Interviewer: The target is a DUF458 domain-containing protein: MSNGVSSDKIFHSTTHGNLSLTEVISEIHRYTQHHKNSRYEISIGTDSQAYGKTHANFVTAIVVRRIGNGAIYFWTRRSQRFYNLQHRIQLETMLSITLAQECRSTIREKLGDEILWDGVIEIHLDIGGAGQTRDFLDVMTGMVRAYQMVPVIKPDSYGAFAVADKHT

The starting minibinder is: DIRERALEFFRSGSEDTEEGIRLLKEAKKEVADTDPELAEALEVILEQADEQESEIERKIYIRSAVGYLAILLQ

Backbone model:
């Protein structure tokens, strides 16, 4: 039983149509092979848009930047229930971390350990502005760090979030 | 006591999903009479734990929910 692969997720891109996660990882690998000496950063973020009082559409995006030279991105959608704004942000955080872990597991399984980029994945969170307590901020960023990822909050968190926001 | 156990679970990096679910259920029961709105929120959280599409999602969801429980309880 593979813990690192969800065969049910459908990813979208502007150039490749619908993809499985394995196909997304293959495209990312191909992107990094074209310029092997470049530096790449992987960012994952989730945004949501409520419909009604208790449901939201969540979009999670993977953005791979070639430093100084553009990016490629992929996104997936899921509808989920929530009960308030903090729970919605918790769900956004959970969905981003989950996808990042699935990426790590799929890369390790299909491409081996030597392909991993330094192990740094940024998780972009829509927090850090007005309206969040320090305790909530600490729990959300602490959770990202617990998975050996780097939390990015406002005002720096717009990269992956901007992509996710376009497709909610 | 439940809040302290939730913090310990979250900070220790526990992957014991049965304990995480137990903490959420105990919290729901404890607040049922005094904060029914919170009890209803905890019910939604518990139902969503069973609705996650993969074991990876379920583990991450439960751990984040327990961390959040500590905030909800003060």
């Amino acid at each position: 039983m593979s813990n690192g692969v969800s065969s049910d997720k459908i990813f979208h891109s502007t150039t490749h149509g619908n993809l499985s996660l394995t196909e997304v990882i293959s495209e990312i690998h191909r992107y990094t092979q074209h310029h092997k000496n470049s530096r790449y950063e992987i960012s994952i973020g989730t945004d949501s848009q409520a419909y009604g009082k208790t449901h939201a559409n969540f979009v999670t995006a993977i953005v791979v930047r070639r430093i100084g030279n553009g990016a490629i991105y992929f996104w997936t959608r899921r509808s989920q229930r929530f009960y308030n704004l903090q729970h919605r942000i918790q769900l956004e955080t959970m969905l981003s971390i989950t996808l990042a872990q699935e990426c790590r597991s799929t890369i390790r399984e299909k491409l081996g350990d030597e392909i991993l980029w330094d192990g740094v994945i940024e998780i972009h969170l829509d927090i850090g502005g007005a309206g969040q307590t320090r305790d909530f901020l600490d729990v959300m960023t602490g959770m990202v760090r617990a998975y050996q990822m780097v939390p990015v909050i406002k005002p720096d968190s717009y990269g992956a979030f901007a992509v996710a926001d376009k497709h909610t | 006591d439940i809040r302290e156990r939730a913090l310990e679970f979250f900070r220790s990096g526990s992957e014991d999903t049965e304990e995480g679910i137990r903490l959420l259920k105990e919290a729901k029961k404890e607040v049922a009479d005094t904060d029914p709105e919170l009890a209803e929120a905890l019910e939604v959280i518990l139902e969503q734990a069973d609705e996650q599409e993969s074991e990876i999602e379920r583990k991450i969801y439960i751990r984040s929910a327990v961390g959040y429980l500590a905030i909800l309880l003060q």

All structures and binding outcomes here are computed rather than measured.

What do the binder mutations I60T and Y68F do to the interaction?

Designer: Nothing notable is predicted, so the start remains the working design. T60 trades contact with target T98 and Y147 for a hydrogen bond to Q101. Lacking a hydroxyl, F68 loses the hydrogen bonds to target Y83 and N84.

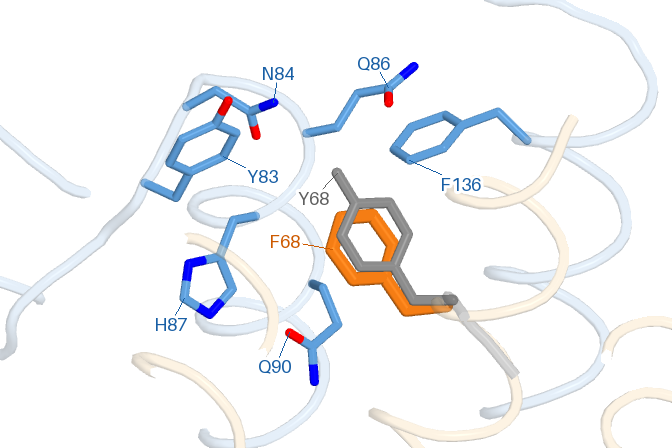
Y68F near target Y83, N84 and H87, with the old side chain gray, the new orange and target residues blue. Only one of the repeated predictions is pictured each time, with dashes for its possible hydrogen bonds; the discussion ignores those that don't recur across predictions.

Interviewer: If we introduce L72S, should the binder improve?

Designer: No, expect no meaningful change, and it is not kept. Leucine only grazes target Y83 and serine only grazes Q86, suggesting a peripheral position.

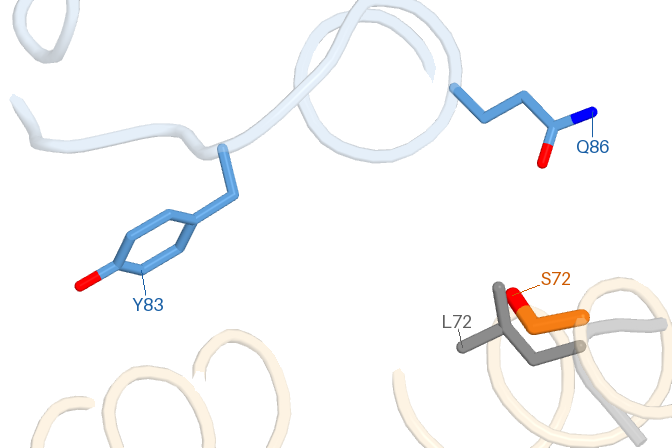
L72S near target Y83 and Q86.

Interviewer: Characterise the outcome of Q48L with Y68L.

Designer: Predicted binding improves, and this mutant becomes the working design. In helix 3, L48 rests against target R81, replacing hydrogen bonds to its backbone and to H87. In helix 4, L68 keeps only target H87 among tyrosine's partners. Nonpolar contact may suit this region, though neither mutation is isolated.

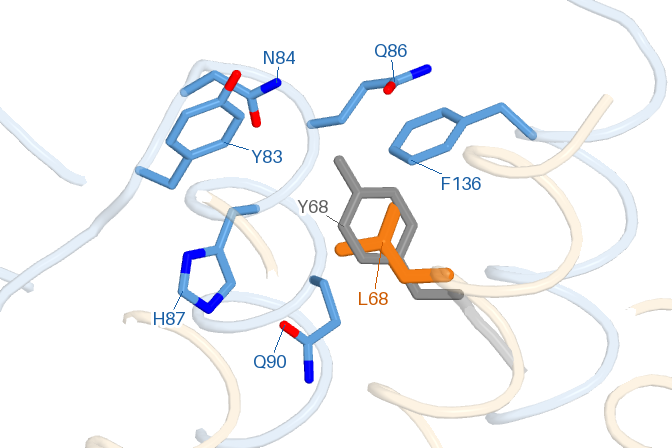
Y68L near target Y83, H87 and F136.

Interviewer: What do E37R and S64F do?

Designer: They loosen the modelled interaction and are dropped. Binder position 37 skims target Y83 either way. S64 hydrogen-bonds to target Q90; F64 does so through its backbone and also reaches T93, M94, I97 and M140. Those added contacts may reflect crowding.

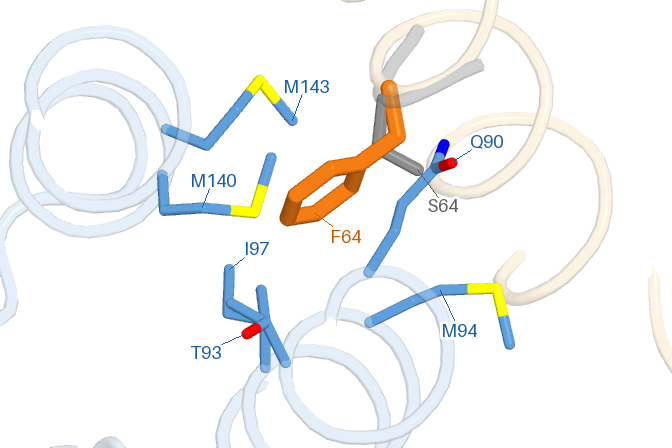
S64F near target Q90, M94 and M143.

Interviewer: Should we expect I45F with S54N to help?

Designer: No, expect a large decline, so neither stays. F45 touches target H87 as isoleucine does, and the binder's loop residue 54 goes from no stable contact to brushing target E102. These contacts don't explain the drop.

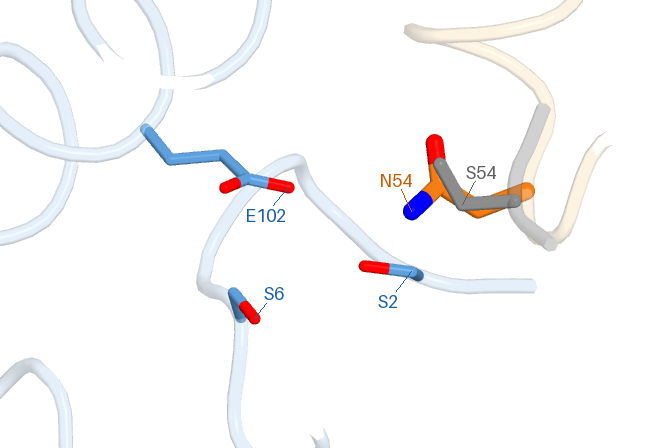
S54N near target S2, S6 and E102.

Interviewer: How would you characterise L48Q with A65L?

Designer: Predicted binding is impaired, and both are discarded. Q48 regains its hydrogen bonds to target R81 and H87, while L65 presses against target Q90, which alanine hardly reaches. Restoring hydrogen bonds evidently guarantees nothing, although either mutation could be responsible.

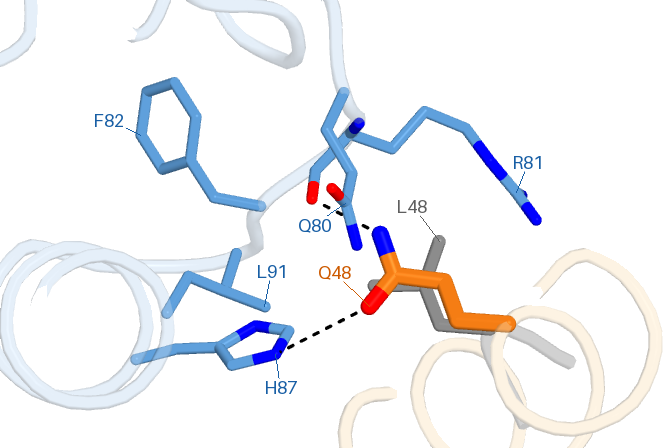
L48Q near target R81 and H87.

Interviewer: What happens to the interaction with E51W and R63D?

Designer: It is predicted to loosen greatly, so the working design stands. W51 gives up a salt bridge to target R81 and finds no lasting partner. D63 keeps arginine's contact with target M143 and adds a hydrogen bond to Y147. The lost bridge and the charge reversal are both plausible costs.

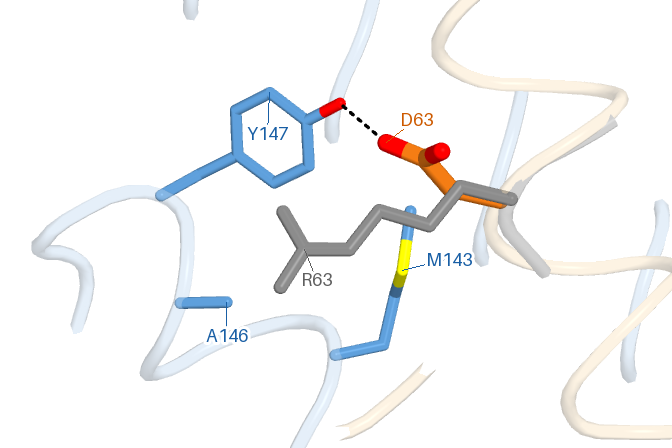
R63D near target M143, A146 and Y147.

Interviewer: Would Y61S with I71K improve the binder?

Designer: No, expect a steep decline, and neither is kept. In helix 4, Y61 lies against target L91 and M94, whereas serine scarcely reaches the surface. K71 retains target V139 but loses F136. Both mutations remove hydrophobic contact, the likely cause.

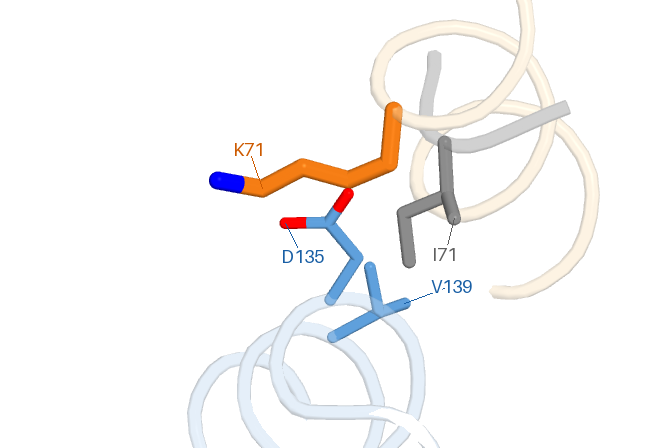
I71K near target D135 and V139, with the old binder laid onto the new pose.

Interviewer: Characterise the outcome of E57Y with I60L.

Designer: Modelled binding is impaired, so both are dropped. Y57 exchanges salt bridges to target K9 and R78 for a hydrogen bond to K9. L60 keeps isoleucine's partners and adds target M143, making the lost charge the likelier explanation.

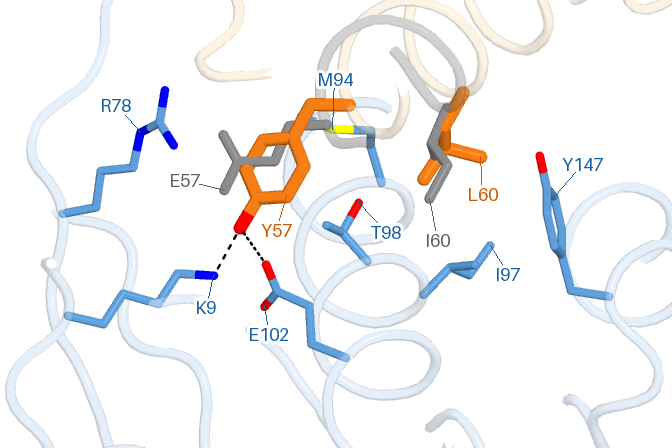
I60L and E57Y near target K9, R78, M94 and Y147.

Interviewer: What do V44W and E51W do?

Designer: They sharply loosen the predicted interaction and are discarded. V44 lightly touches target R81, Y83 and H87, but neither tryptophan makes a stable contact. The salt bridge to target R81 disappears again, suggesting that binder E51 matters, though it is not changed alone.

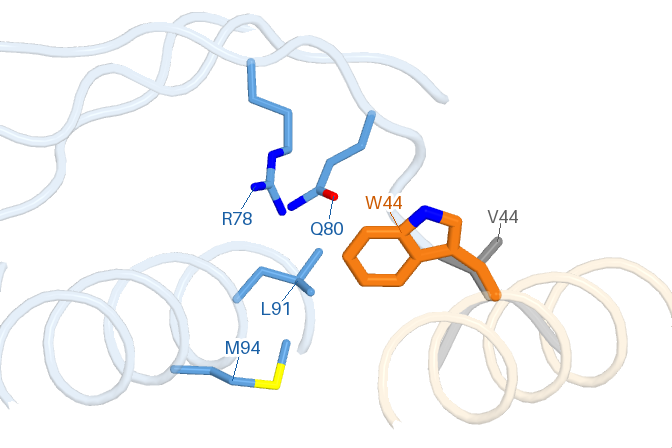
V44W with target R78, Q80, L91 and M94, the old binder laid onto the new pose.

Interviewer: If we introduce I45T, should we expect a gain?

Designer: Yes, improvement is expected, and T45 joins the working design. Isoleucine sits against target H87, while threonine just brushes Y83. Meanwhile binder V44 gains contact with target Y83, and binder L68 with target F136. The smaller side chain may let both helices settle more closely.

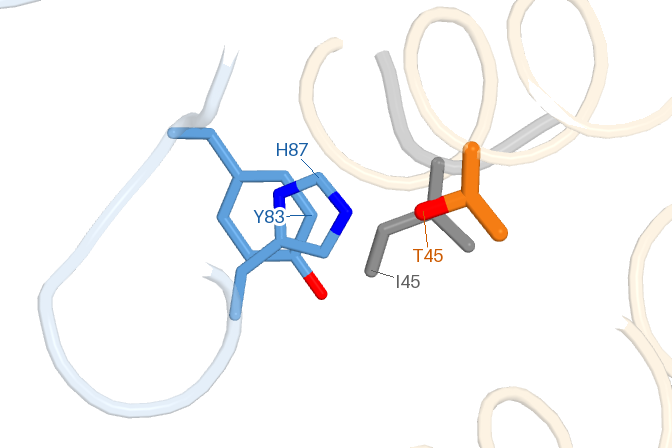
I45T near target Y83 and H87.

Interviewer: How would you characterise R63V?

Designer: Predicted binding is impaired, so R63 stays. Arginine lies against target M143, whereas valine only skims Y147. Arginine's long, partly nonpolar side chain probably supplies reach that valine lacks.

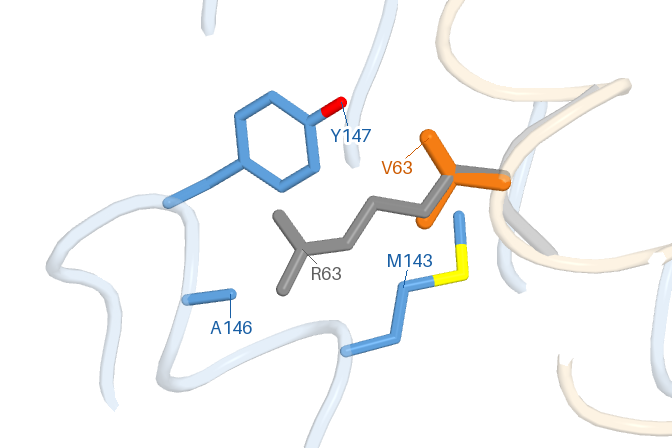
R63V near target M143, A146 and Y147.

Interviewer: What does S64H do to the interaction?

Designer: It is predicted to loosen it greatly, so S64 stays. Serine hydrogen-bonds to target Q90 and nestles against M143. The mutant cannot be placed reliably, leaving its contacts unknown. Taken with the S64F mutant, this suggests too little room for a ring.

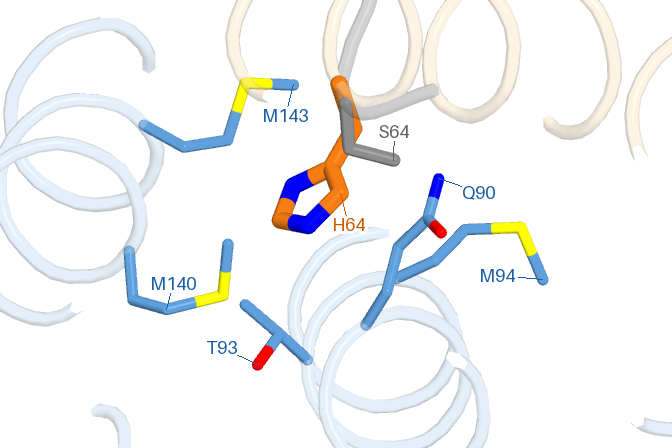
S64H with target Q90, M94 and M143.

Interviewer: Should A41M with K59E improve things?

Designer: No, expect no meaningful change, and neither is adopted. M41 meets target Y83 just as alanine does, and binder position 59 has no consistent partner with either charge.

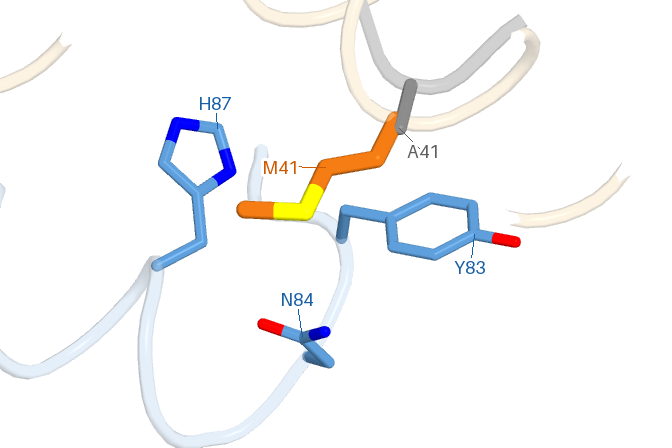
A41M near target Y83, N84 and H87.

Interviewer: Characterise the outcome of Q52R with L72K.

Designer: Computed binding is impaired, and both are dropped. The binder's loop residue Q52 grazes target R78, so arginine there brings like charges together, probably causing repulsion. Binder position 72 remains marginal, and binder L48 loses contact with target R81.

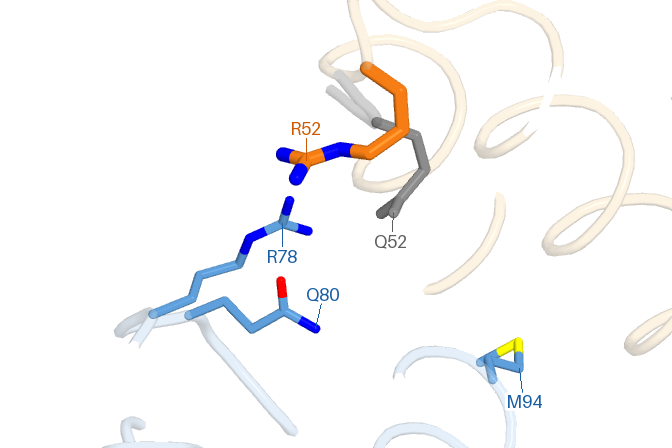
Q52R near target R78, Q80 and M94.

Interviewer: What do A41M and I71V do together?

Designer: They tighten the predicted interaction, and both are kept. M41 adds target H87 to alanine's contact with Y83, and V71 adds target D135 while retaining F136 and V139. Binder E40 and the backbone of E37 gain hydrogen bonds to target Y83. A41M makes no clear difference alongside K59E, so the gain may come from I71V or from the pairing.

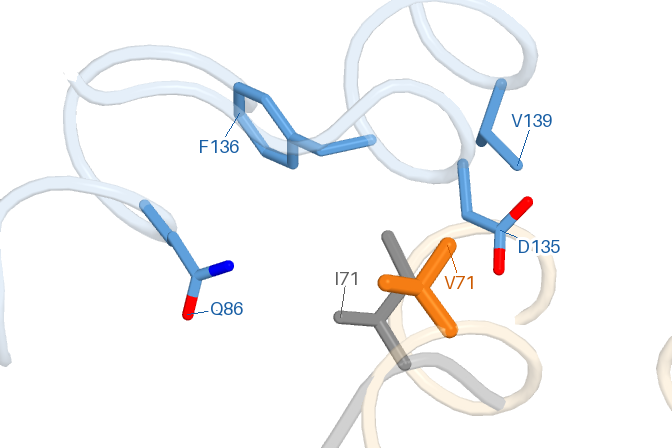
I71V near target D135, F136 and V139.

Interviewer: Which design is best overall?

Designer: That mutant, which carries A41M, I45T, Q48L, Y68L and I71V. It is predicted to bind far better than the start, with a confidently modelled interface. Its sequence is: DIRERALEFFRSGSEDTEEGIRLLKEAKKEVADTDPELAEMLEVTLELADEQESEIERKIYIRSAVGLLAVLLQ

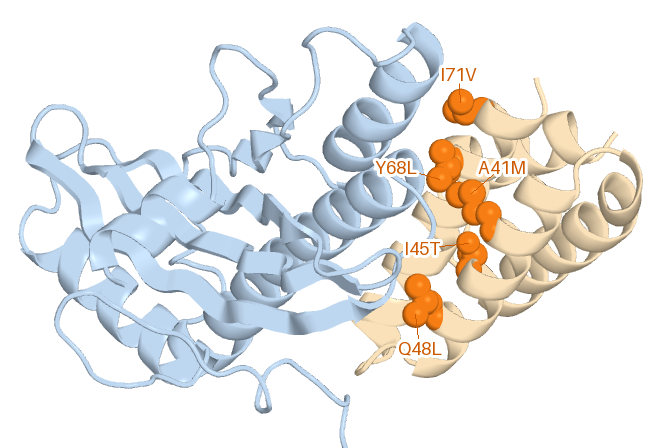
The final complex, with the target pale blue, the binder pale orange and side chains that differ from the start as orange spheres.

Interviewer: What does this target want from a binder?

Designer: The predictions favor acidic side chains facing its basic residues: binder E47 and E51 at target R81, binder E53 at target R78, and binder E57 at target K9 and R78.

They also favor hydrophobic cover from helix 4. Binder I60 and Y61 lie over the patch around target M94, while binder L68 and V71 meet target F136. Binder F10, from helix 1, covers target V139 and M143, and the binder's long R63 also reaches that methionine. Position 64 appears to need a small residue that can hydrogen-bond to target Q90.

On helix 3, the predictions favor the small T45, the only gain traced to a single mutation. Nonpolar M41 against target Y83 and H87, and L48 against target R81, have support only from paired mutations.

They argue against rings at binder position 64 and shortening R63. With less certainty, since these mutations come in pairs, they also disfavor aromatics at binder positions 44 and 45, removing the acids at 51 and 57, shrinking Y61, and positive charge at 52 or 71.